# Tuning a minibinder against a SecDF head subdomain protein

The target was a SecDF P1 head subdomain domain-containing protein from Pedobacter.

Target sequence: MACVDNKSTGRQTKPEDGLISDAEHHIKDNPEIAQQKGPTLYTGWYYVVDSGKGIKRQLDKSKEIYFIDRHPIVTPSNFINLSIEENYEGGVEYCRLFMELDGPGSKLWAAATKKAIGKQLAFILDNRLLYVAPVFAQILNGMTVINLTNYSKEEFENFKTIIKSER

Starting binder sequence: MTEEDKKELRELLERIKKVEIPDVYDIQLEFAAFIEPFIGLLGPEDEIALMMVLFPAPGRNEEERKRVAQLAMIKIAERLLSL

Predicted structure:
């Protein structure tokens, strides 16, 4: 129930006007914030936190806004294997990026997923918020996964390349 | 699983089959908690469906993701009942 109660696209979209330059008559044709502000979030999994307690990020390809804890749970140094699978389940065709965690990462991930039951975790790729995942259970098998249908296999290969470059 | 566990699982499975789409995540939270002690009974062939129960399922929109999650829960429940 909690993740439903915390979701609202209307709460966050007024921003900014973005400190628009003085060309007042043309500035408003850009509907989104061109660049997300605040400290850089390096690639990894993070807690989603309450409004005002974290770093504001807009979900990629969406108008949804989330607040992301500053401290990563696991980072690319913890990812020992990455693989991409194309799958078909329930009538849906999708790509998955599997990321196997090392020993320390697996322990951190198990603790984080337990803490986040009924809440959300966020995956950041090079300062971009790509994925927000509701968590239903503790994950003990040392695996994390991104299941996205709005990205091509080519885009997933690029994600994998970026993650590997940051190990 | 005890016979009482299986009875409870059958009752939960019937609720999962009937759940309305807006309520899928709520019952998913309940189901994930119920099966937690039994996950060790599942094999590698169940891993894909299990991850769609414990973590988000894929889909083009929220309704589709919830429908895929519902199907995954049914598959896991039926698998556990078959053991």
């Amino acid at each position: 129930m909690a993740c439903v109660d915390n979701k609202s696209t209307g709460r966050q979209t007024k921003p900014e006007d973005g400190l628009i330059s003085d060309a007042e008559h043309h500035i408003k044709d850009n509907p989104e914030i061109a660049q997300q502000k605040g400290p850089t979030l390096y690639t990894g999994w993070y807690y989603v936190v309450d409004s005002g307690k974290g770093i504001k990020r807009q979900l990629d390809k969406s108008k949804e806004i989330y607040f992301i804890d500053r401290h990563p749970i696991v980072t690319p140094s913890n990812f020992i294997n990455l693989s991409i699978e194309e799958n078909y389940e329930g009538g849906v065709e999708y790509c998955r990026l599997f990321m196997e965690l090392d020993g320390p990462g697996s322990k951190l991930w198990a603790a984080a997923t337990k803490k986040a039951i009924g809440k959300q975790l966020a995956f950041i790729l090079d300062n971009r918020l790509l994925y927000v995942a509701p968590v239903f259970a503790q994950i003990l098998n040392g695996m994390t996964v991104i299941n996205l249908t709005n990205y091509s296999k080519e885009e997933f290969e690029n994600f994998k390349t970026i993650i590997k470059s940051e190990r | 699983m005890t016979e009482e566990d299986k009875k409870e699982l059958r009752e939960l499975l019937e609720r999962i089959k009937k759940v309305e789409i807006p309520d899928v995540y709520d019952i998913q939270l309940e189901f994930a908690a119920f099966i937690e002690p039994f996950i060790g009974l599942l094999g590698p062939e169940d891993e894909i469906a299990l991850m769609m129960v414990l973590f988000p399922a894929p889909g083009r929109n929220e309704e589709e993701r919830k429908r895929v999650a519902q199907l995954a829960m049914i598959k896991i429940a039926e698998r556990l009942l078959s053991l």

All structures and binding changes described here are computational predictions, not experimental observations.

## 1. Isoleucine 48 to proline

Swapping isoleucine 48 to proline, in the binder's third helix, was predicted to strengthen binding. The isoleucine had only grazed the target's Tyr94 and Arg96, whereas the proline's backbone accepted a hydrogen bond from Arg96. Its binder neighbours joined in: Glu47 hydrogen-bonded to the target's Asn141, Met51 settled against Ile139, and Met52 against Arg96. Proline is usually awkward in a helix, but here its constrained backbone may have presented this stretch more favourably. The variant became the current lead.

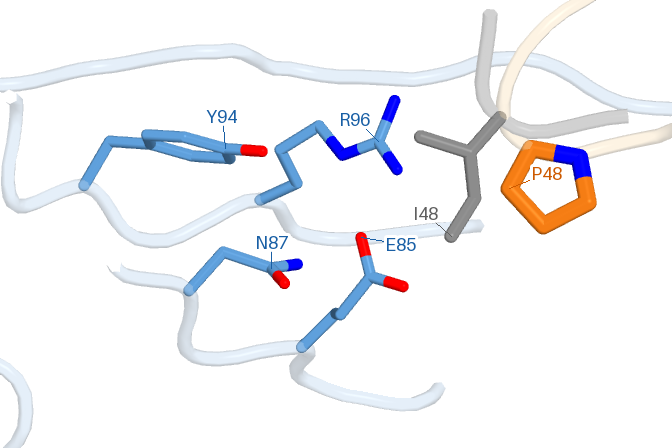
Isoleucine 48 to proline near the target's Tyr94 and Arg96, with the old side chain in gray, the new one in orange and target residues in blue. Only one of the repeated predictions is pictured each time, with dashes for its possible hydrogen bonds; the text follows the consensus of the predictions, so the two can differ.

## 2. Phenylalanine 55 to tyrosine

With phenylalanine 55 changed to tyrosine, also in the third helix, the design ranked far worse than the current lead. The phenylalanine had nestled in a hydrophobic pocket formed by the target's Trp45, Trp109, Ala133, Val135, Ile139 and Val145. Tyrosine hydrogen-bonded to Trp109 but kept its packing only with Ile139 and Val145. Next door, the binder's Leu54 lost its backbone hydrogen bond to the target's Ala137. The pocket probably had no room for a hydroxyl, even one that found a partner.

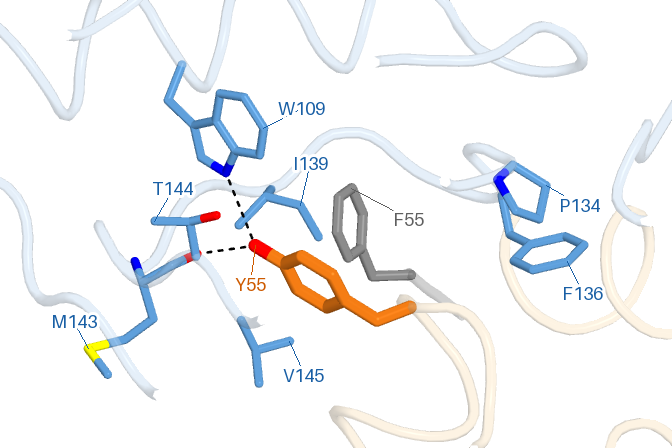
Phenylalanine 55 to tyrosine among the target's Trp109, Ile139 and Val145.

## 3. Proline 58 to isoleucine

The swap of proline 58 to isoleucine, in the loop after the third helix, was expected to reduce affinity. Isoleucine kept the proline's contacts with the target's Tyr94 and Asn147 and reached Val92 as well. However, the binder's Pro48 and Met52 both let go of the target's Arg96. The proline ring may have mattered more for shaping the loop than for the surface it covered.

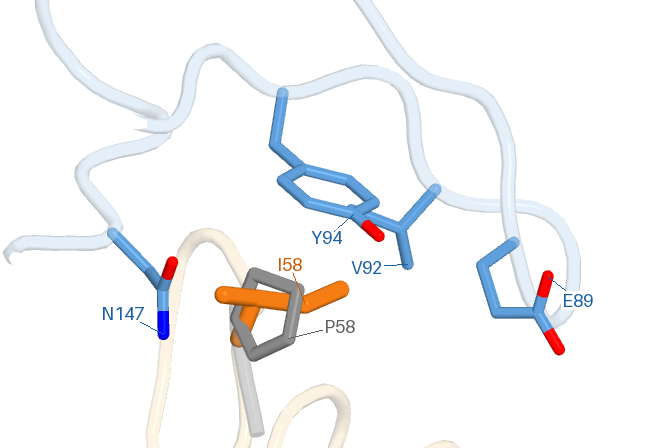
Proline 58 to isoleucine beside the target's Val92, Tyr94 and Asn147, with the old binder superimposed on the new pose.

## 4. Methionine 52 to phenylalanine

Changing methionine 52 to phenylalanine in the third helix was predicted to weaken binding sharply. Both side chains lay against the target's Arg96, so the damage showed elsewhere. The binder's Met51 came off the target's Ile139, Phe55 came off Trp45, and Leu54 lost its backbone bond to Ala137. A rigid ring likely could not adapt as methionine had, and nudged the helix out of its seat.

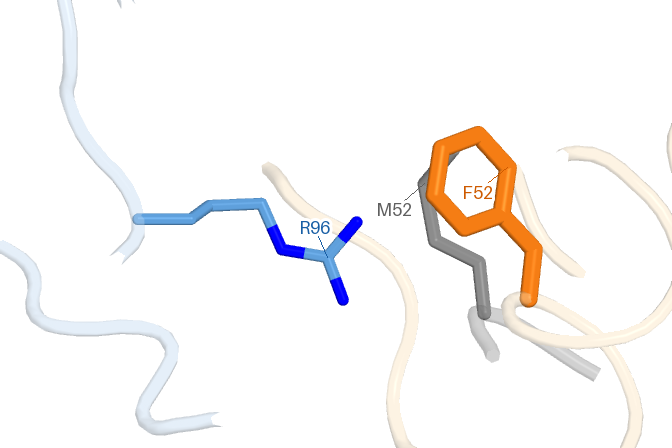
Methionine 52 to phenylalanine next to the target's Arg96.

## 5. Arginine 60 to glutamine

A variant taking the loop's arginine 60 to glutamine ranked about level with the current lead. Arginine had skimmed the target's Thr149, and glutamine rested against it more fully. Neither that closer contact nor the loss of a positive charge seemed to matter, and Arg60 was retained.

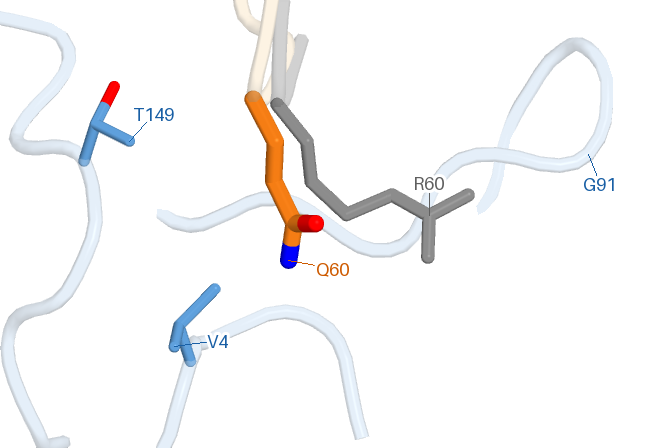
Arginine 60 to glutamine near the target's Gly91 and Thr149.

## 6. Proline 58 to lysine

Replacing proline 58 with lysine was expected to reduce affinity substantially. Where the proline had leaned on the target's Tyr94 and Asn147, lysine formed a salt bridge with the target's Glu64, packed against Tyr131 and made backbone hydrogen bonds with Asn147 and Thr149. These came with a shift of the whole binder. Its Met51 and Met52 found new partners, but Tyr25 left the target's Phe136, and Leu54 lost both its packing and its backbone bond with Ala137. As with isoleucine, removing the proline disturbed distant contacts, which again suggested a structural role for the ring.

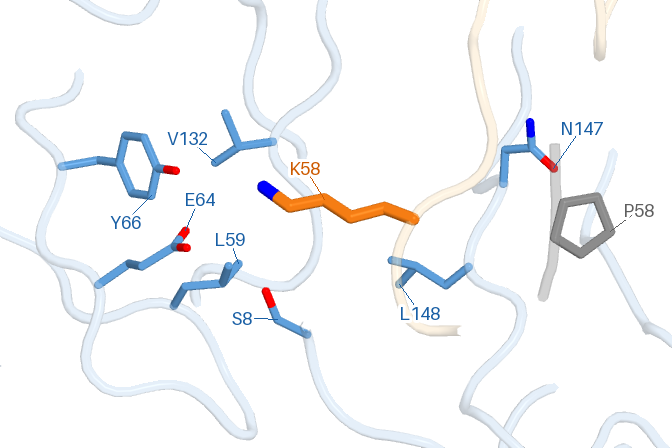
Proline 58 to lysine near the target's Glu64 and Asn147, with the old binder overlaid on the new pose.

## 7. Alanine 32 to valine and alanine 57 to isoleucine

This variant combined alanine 32 to valine, in the second helix, with alanine 57 to isoleucine, in the loop, and it ranked far worse. Valine still met the target's Phe136, as alanine had. Ala57 had brushed the target's Asn147, but isoleucine found no stable partner. The binder moved, and the links from its Glu47, Pro48 and Met51 to the target's Asn141, Arg96 and Ile139, respectively, disappeared. Both swaps put a branched side chain in place of a small one, so crowding was plausible, but neither could be blamed alone.

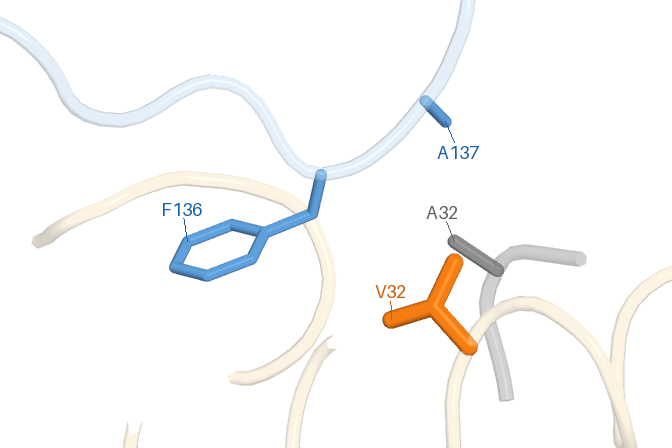
Alanine 32 to valine, one half of the paired swap, beside the target's Phe136 and Ala137.

## 8. Glutamine 28 to isoleucine

In the second helix, glutamine 28 to isoleucine was predicted to weaken binding greatly. Either residue packed against the target's Phe136. With isoleucine, though, the binder's Pro56 moved from the target's Ala133 to Phe136, Pro58 picked up Leu148, and the backbone bond from Leu54 to Ala137 was lost. A shorter side chain that branches close to the helix may have changed how the binder fitted around Phe136. Added hydrophobicity did not help, even beside an aromatic ring.

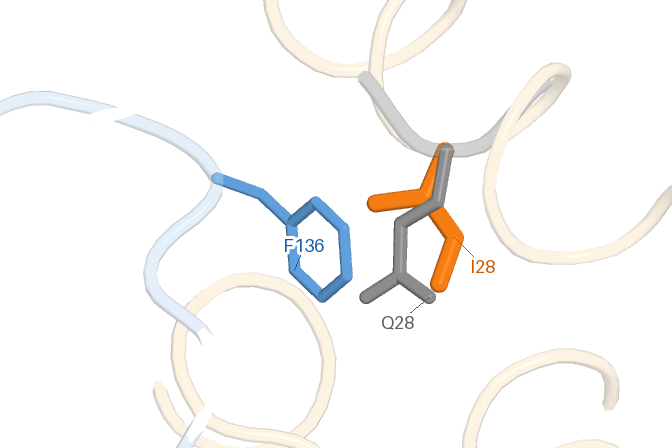
Glutamine 28 to isoleucine against the target's Phe136.

## 9. Alanine 57 to glutamate

Affinity was expected to fall steeply when the loop's alanine 57 was changed to glutamate. In place of alanine's glancing contact with the target's Asn147, glutamate made a salt bridge with Arg96. Meanwhile the binder's Glu47 lost its hydrogen bond to the target's Asn141, and Leu54 lost its backbone bond to Ala137. Fitting a larger side chain here may have pulled the loop and the preceding helix out of position, at a cost the charge pair could not repay.

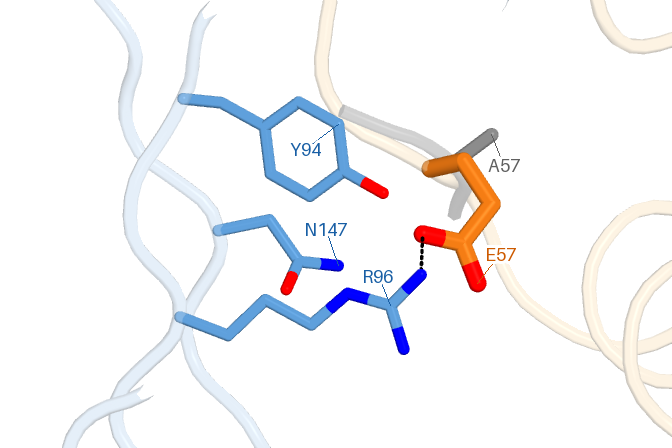
Alanine 57 to glutamate near the target's Tyr94, Arg96 and Asn147.

## 10. Glutamate 36 to histidine and leucine 54 to methionine

Together, glutamate 36 to histidine in the second helix and leucine 54 to methionine in the third were predicted to strengthen binding. Glutamate had hardly reached the target's Gln138, while histidine hydrogen-bonded to that residue's backbone and packed against both it and Leu140. Methionine preserved leucine's backbone bonds to the target's Phe136 and Ala137 and its packing on Ala137, and extended to Ile139.

Both swaps thus added to the hold on the same target loop, one with a flat polar ring and the other with a flexible nonpolar chain. This variant could not separate their contributions, and both were carried into the current lead.

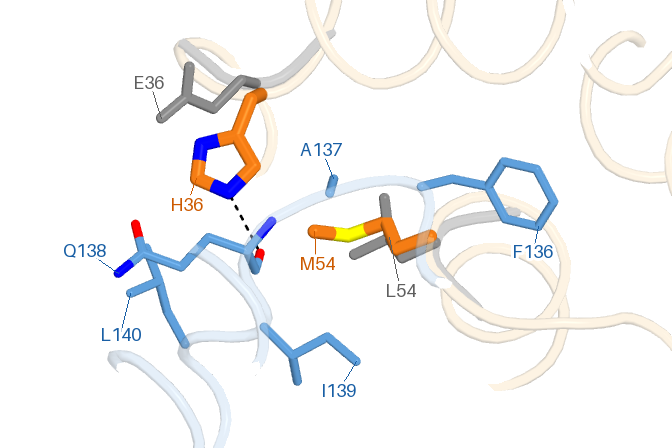
Glutamate 36 to histidine and leucine 54 to methionine along the target's Phe136, Ala137, Gln138, Ile139 and Leu140.

## 11. Glutamine 28 to asparagine

Shortening glutamine 28 to asparagine gave a variant that ranked worse than the current lead. Contact with the target's Phe136 survived, but the binder's Met51 slipped off the target's Met143, and Phe55 off Ile139. Like isoleucine, asparagine is shorter than glutamine and branches nearer the backbone. Since both a polar and a nonpolar replacement fared poorly, shape probably counted for more here than polarity.

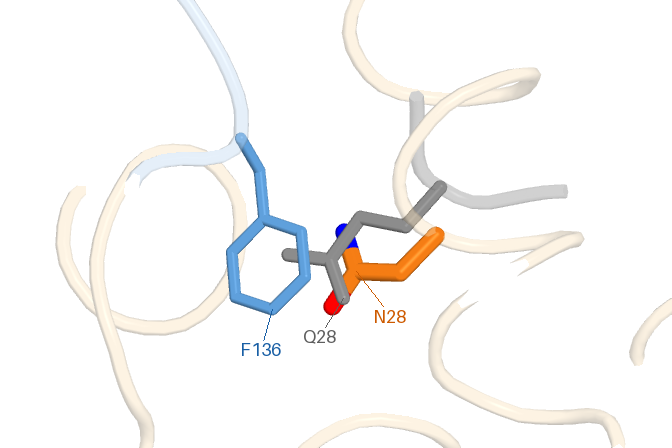
Glutamine 28 to asparagine beside the target's Phe136.

## 12. Arginine 60 to lysine

The swap of arginine 60 to lysine was predicted to leave binding essentially unchanged. Arginine lay against the target's Thr149 in the current lead, and lysine only grazed it, while the binder's Met51 gained contact with the target's Phe98. Taken with the glutamine variant, this suggested a peripheral position that tolerated different long polar side chains. Arginine stayed.

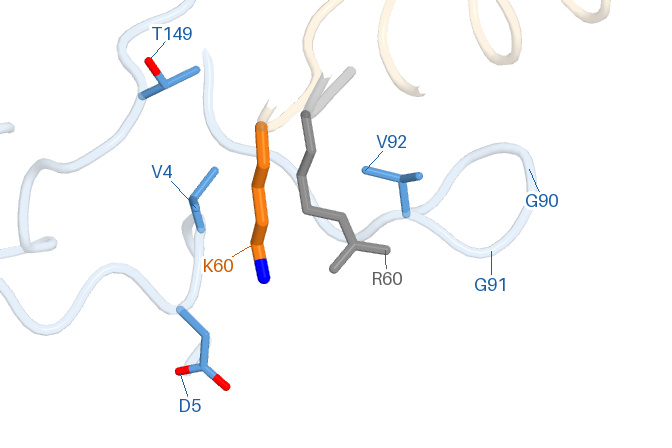
Arginine 60 to lysine near the target's Gly90, Gly91, Val92 and Thr149.

## 13. Histidine 36 to glutamine

Changing histidine 36 to glutamine was expected to reduce affinity. The hydrogen bond to the backbone of the target's Gln138 vanished, and packing against Gln138 and Leu140 dwindled to fleeting contacts with those residues and Ala137. Glutamine can donate a hydrogen bond too, but like the original glutamate it is flexible and lacks a ring. Because Met54 was still present, this variant showed that the histidine contributed in its own right.

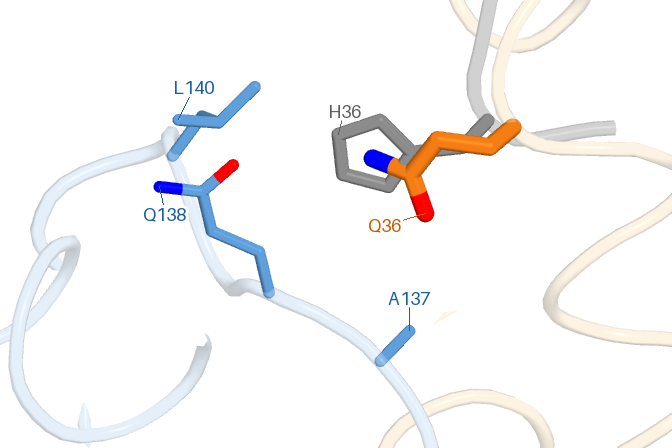
Histidine 36 to glutamine beside the target's Ala137, Gln138 and Leu140.

## 14. Proline 56 to glycine

At the start of the loop, proline 56 to glycine was expected to enhance affinity. Proline had packed against the target's Ala133 and Pro134, with a backbone hydrogen bond to Asn147. Glycine merely brushed Tyr131, Pro134, Phe136 and Asn147, and the binder's Gly59 also lost its backbone bond to the target's Thr149.

The gains lay in the third helix, where Glu47 formed a salt bridge with the target's Arg96 and packed against Met143, and Met51 reached Val145. Freeing the backbone just after Phe55 may have let the helix settle more closely onto the target's strands. This variant became the current lead.

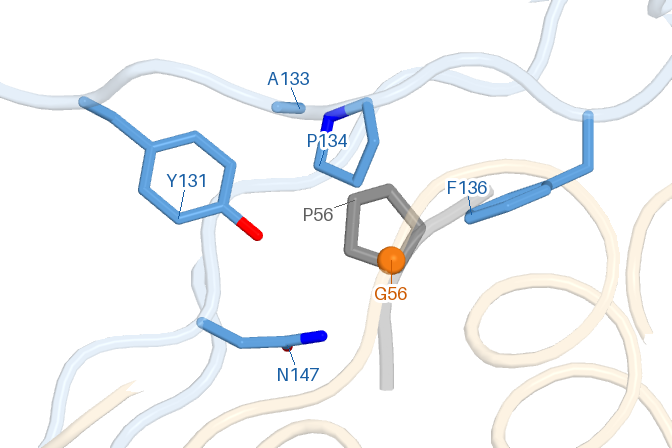
Proline 56 to glycine near the target's Ala133, Pro134, Phe136 and Asn147.

## 15. Leucine 29 to tyrosine

With leucine 29 changed to tyrosine in the second helix, the design ranked about the same as the current lead. Tyrosine kept leucine's contact with the target's Phe136 and stretched to Gly118. There was apparently room for the ring but little to gain from it, and leucine was kept.

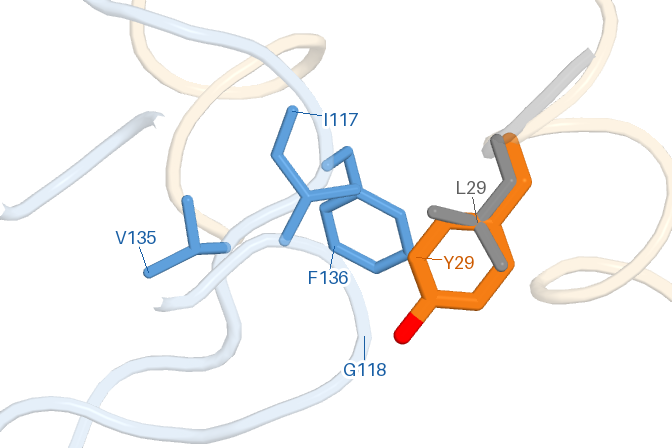
Leucine 29 to tyrosine near the target's Gly118 and Phe136.

## The final design and what the target wants

The best design overall came from variant 14 and carried Pro48, His36, Met54 and Gly56 as its changes. It ranked far better than the starting binder, and its interface was predicted with confidence.

Final binder sequence: MTEEDKKELRELLERIKKVEIPDVYDIQLEFAAFIHPFIGLLGPEDEPALMMVMFGAPGRNEEERKRVAQLAMIKIAERLLSL

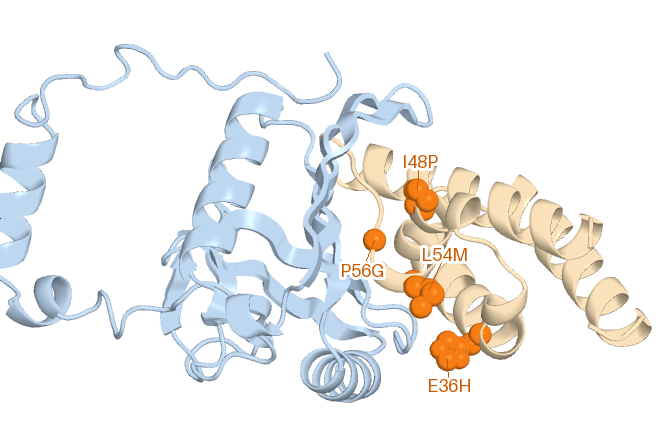
The whole final complex, with the target in pale blue, the binder in pale orange and the side chains that differ from the start as orange spheres.

The predictions favored a firm hold on the target loop from Phe136 to Leu140. The binder's Tyr25, Gln28, Leu29 and Ala32 gathered around Phe136, with glutamine preferred at position 28 over shorter side chains. Position 36 wanted histidine, able both to pack and to bond to the target's backbone. Met54 supplied nonpolar packing and backbone bonds to Phe136 and Ala137, and every variant that lost the Ala137 bond ranked far worse.

Along the third helix, the predictions favored phenylalanine without a hydroxyl at position 55, in the target's Trp45 and Trp109 pocket, and flexible methionine over a ring at 52. Met51 covered the target's Ile139, Met143 and Val145, while Glu47 and Pro48 engaged Arg96. The binder's loop did best with glycine at 56, small alanine at 57 and proline at 58. In the fourth helix, Glu64 and Val68 met the target's Val92 and Lys75 paired with Glu89, though none was varied.

Positions 29 and 60 tolerated the swaps tried without benefit. The changes to avoid were extra bulk at 52, 55 or 57, removal of Pro58, and new salt bridges or hydrogen bonds gained at the expense of the pocket packing or the backbone pairing with the target's loop.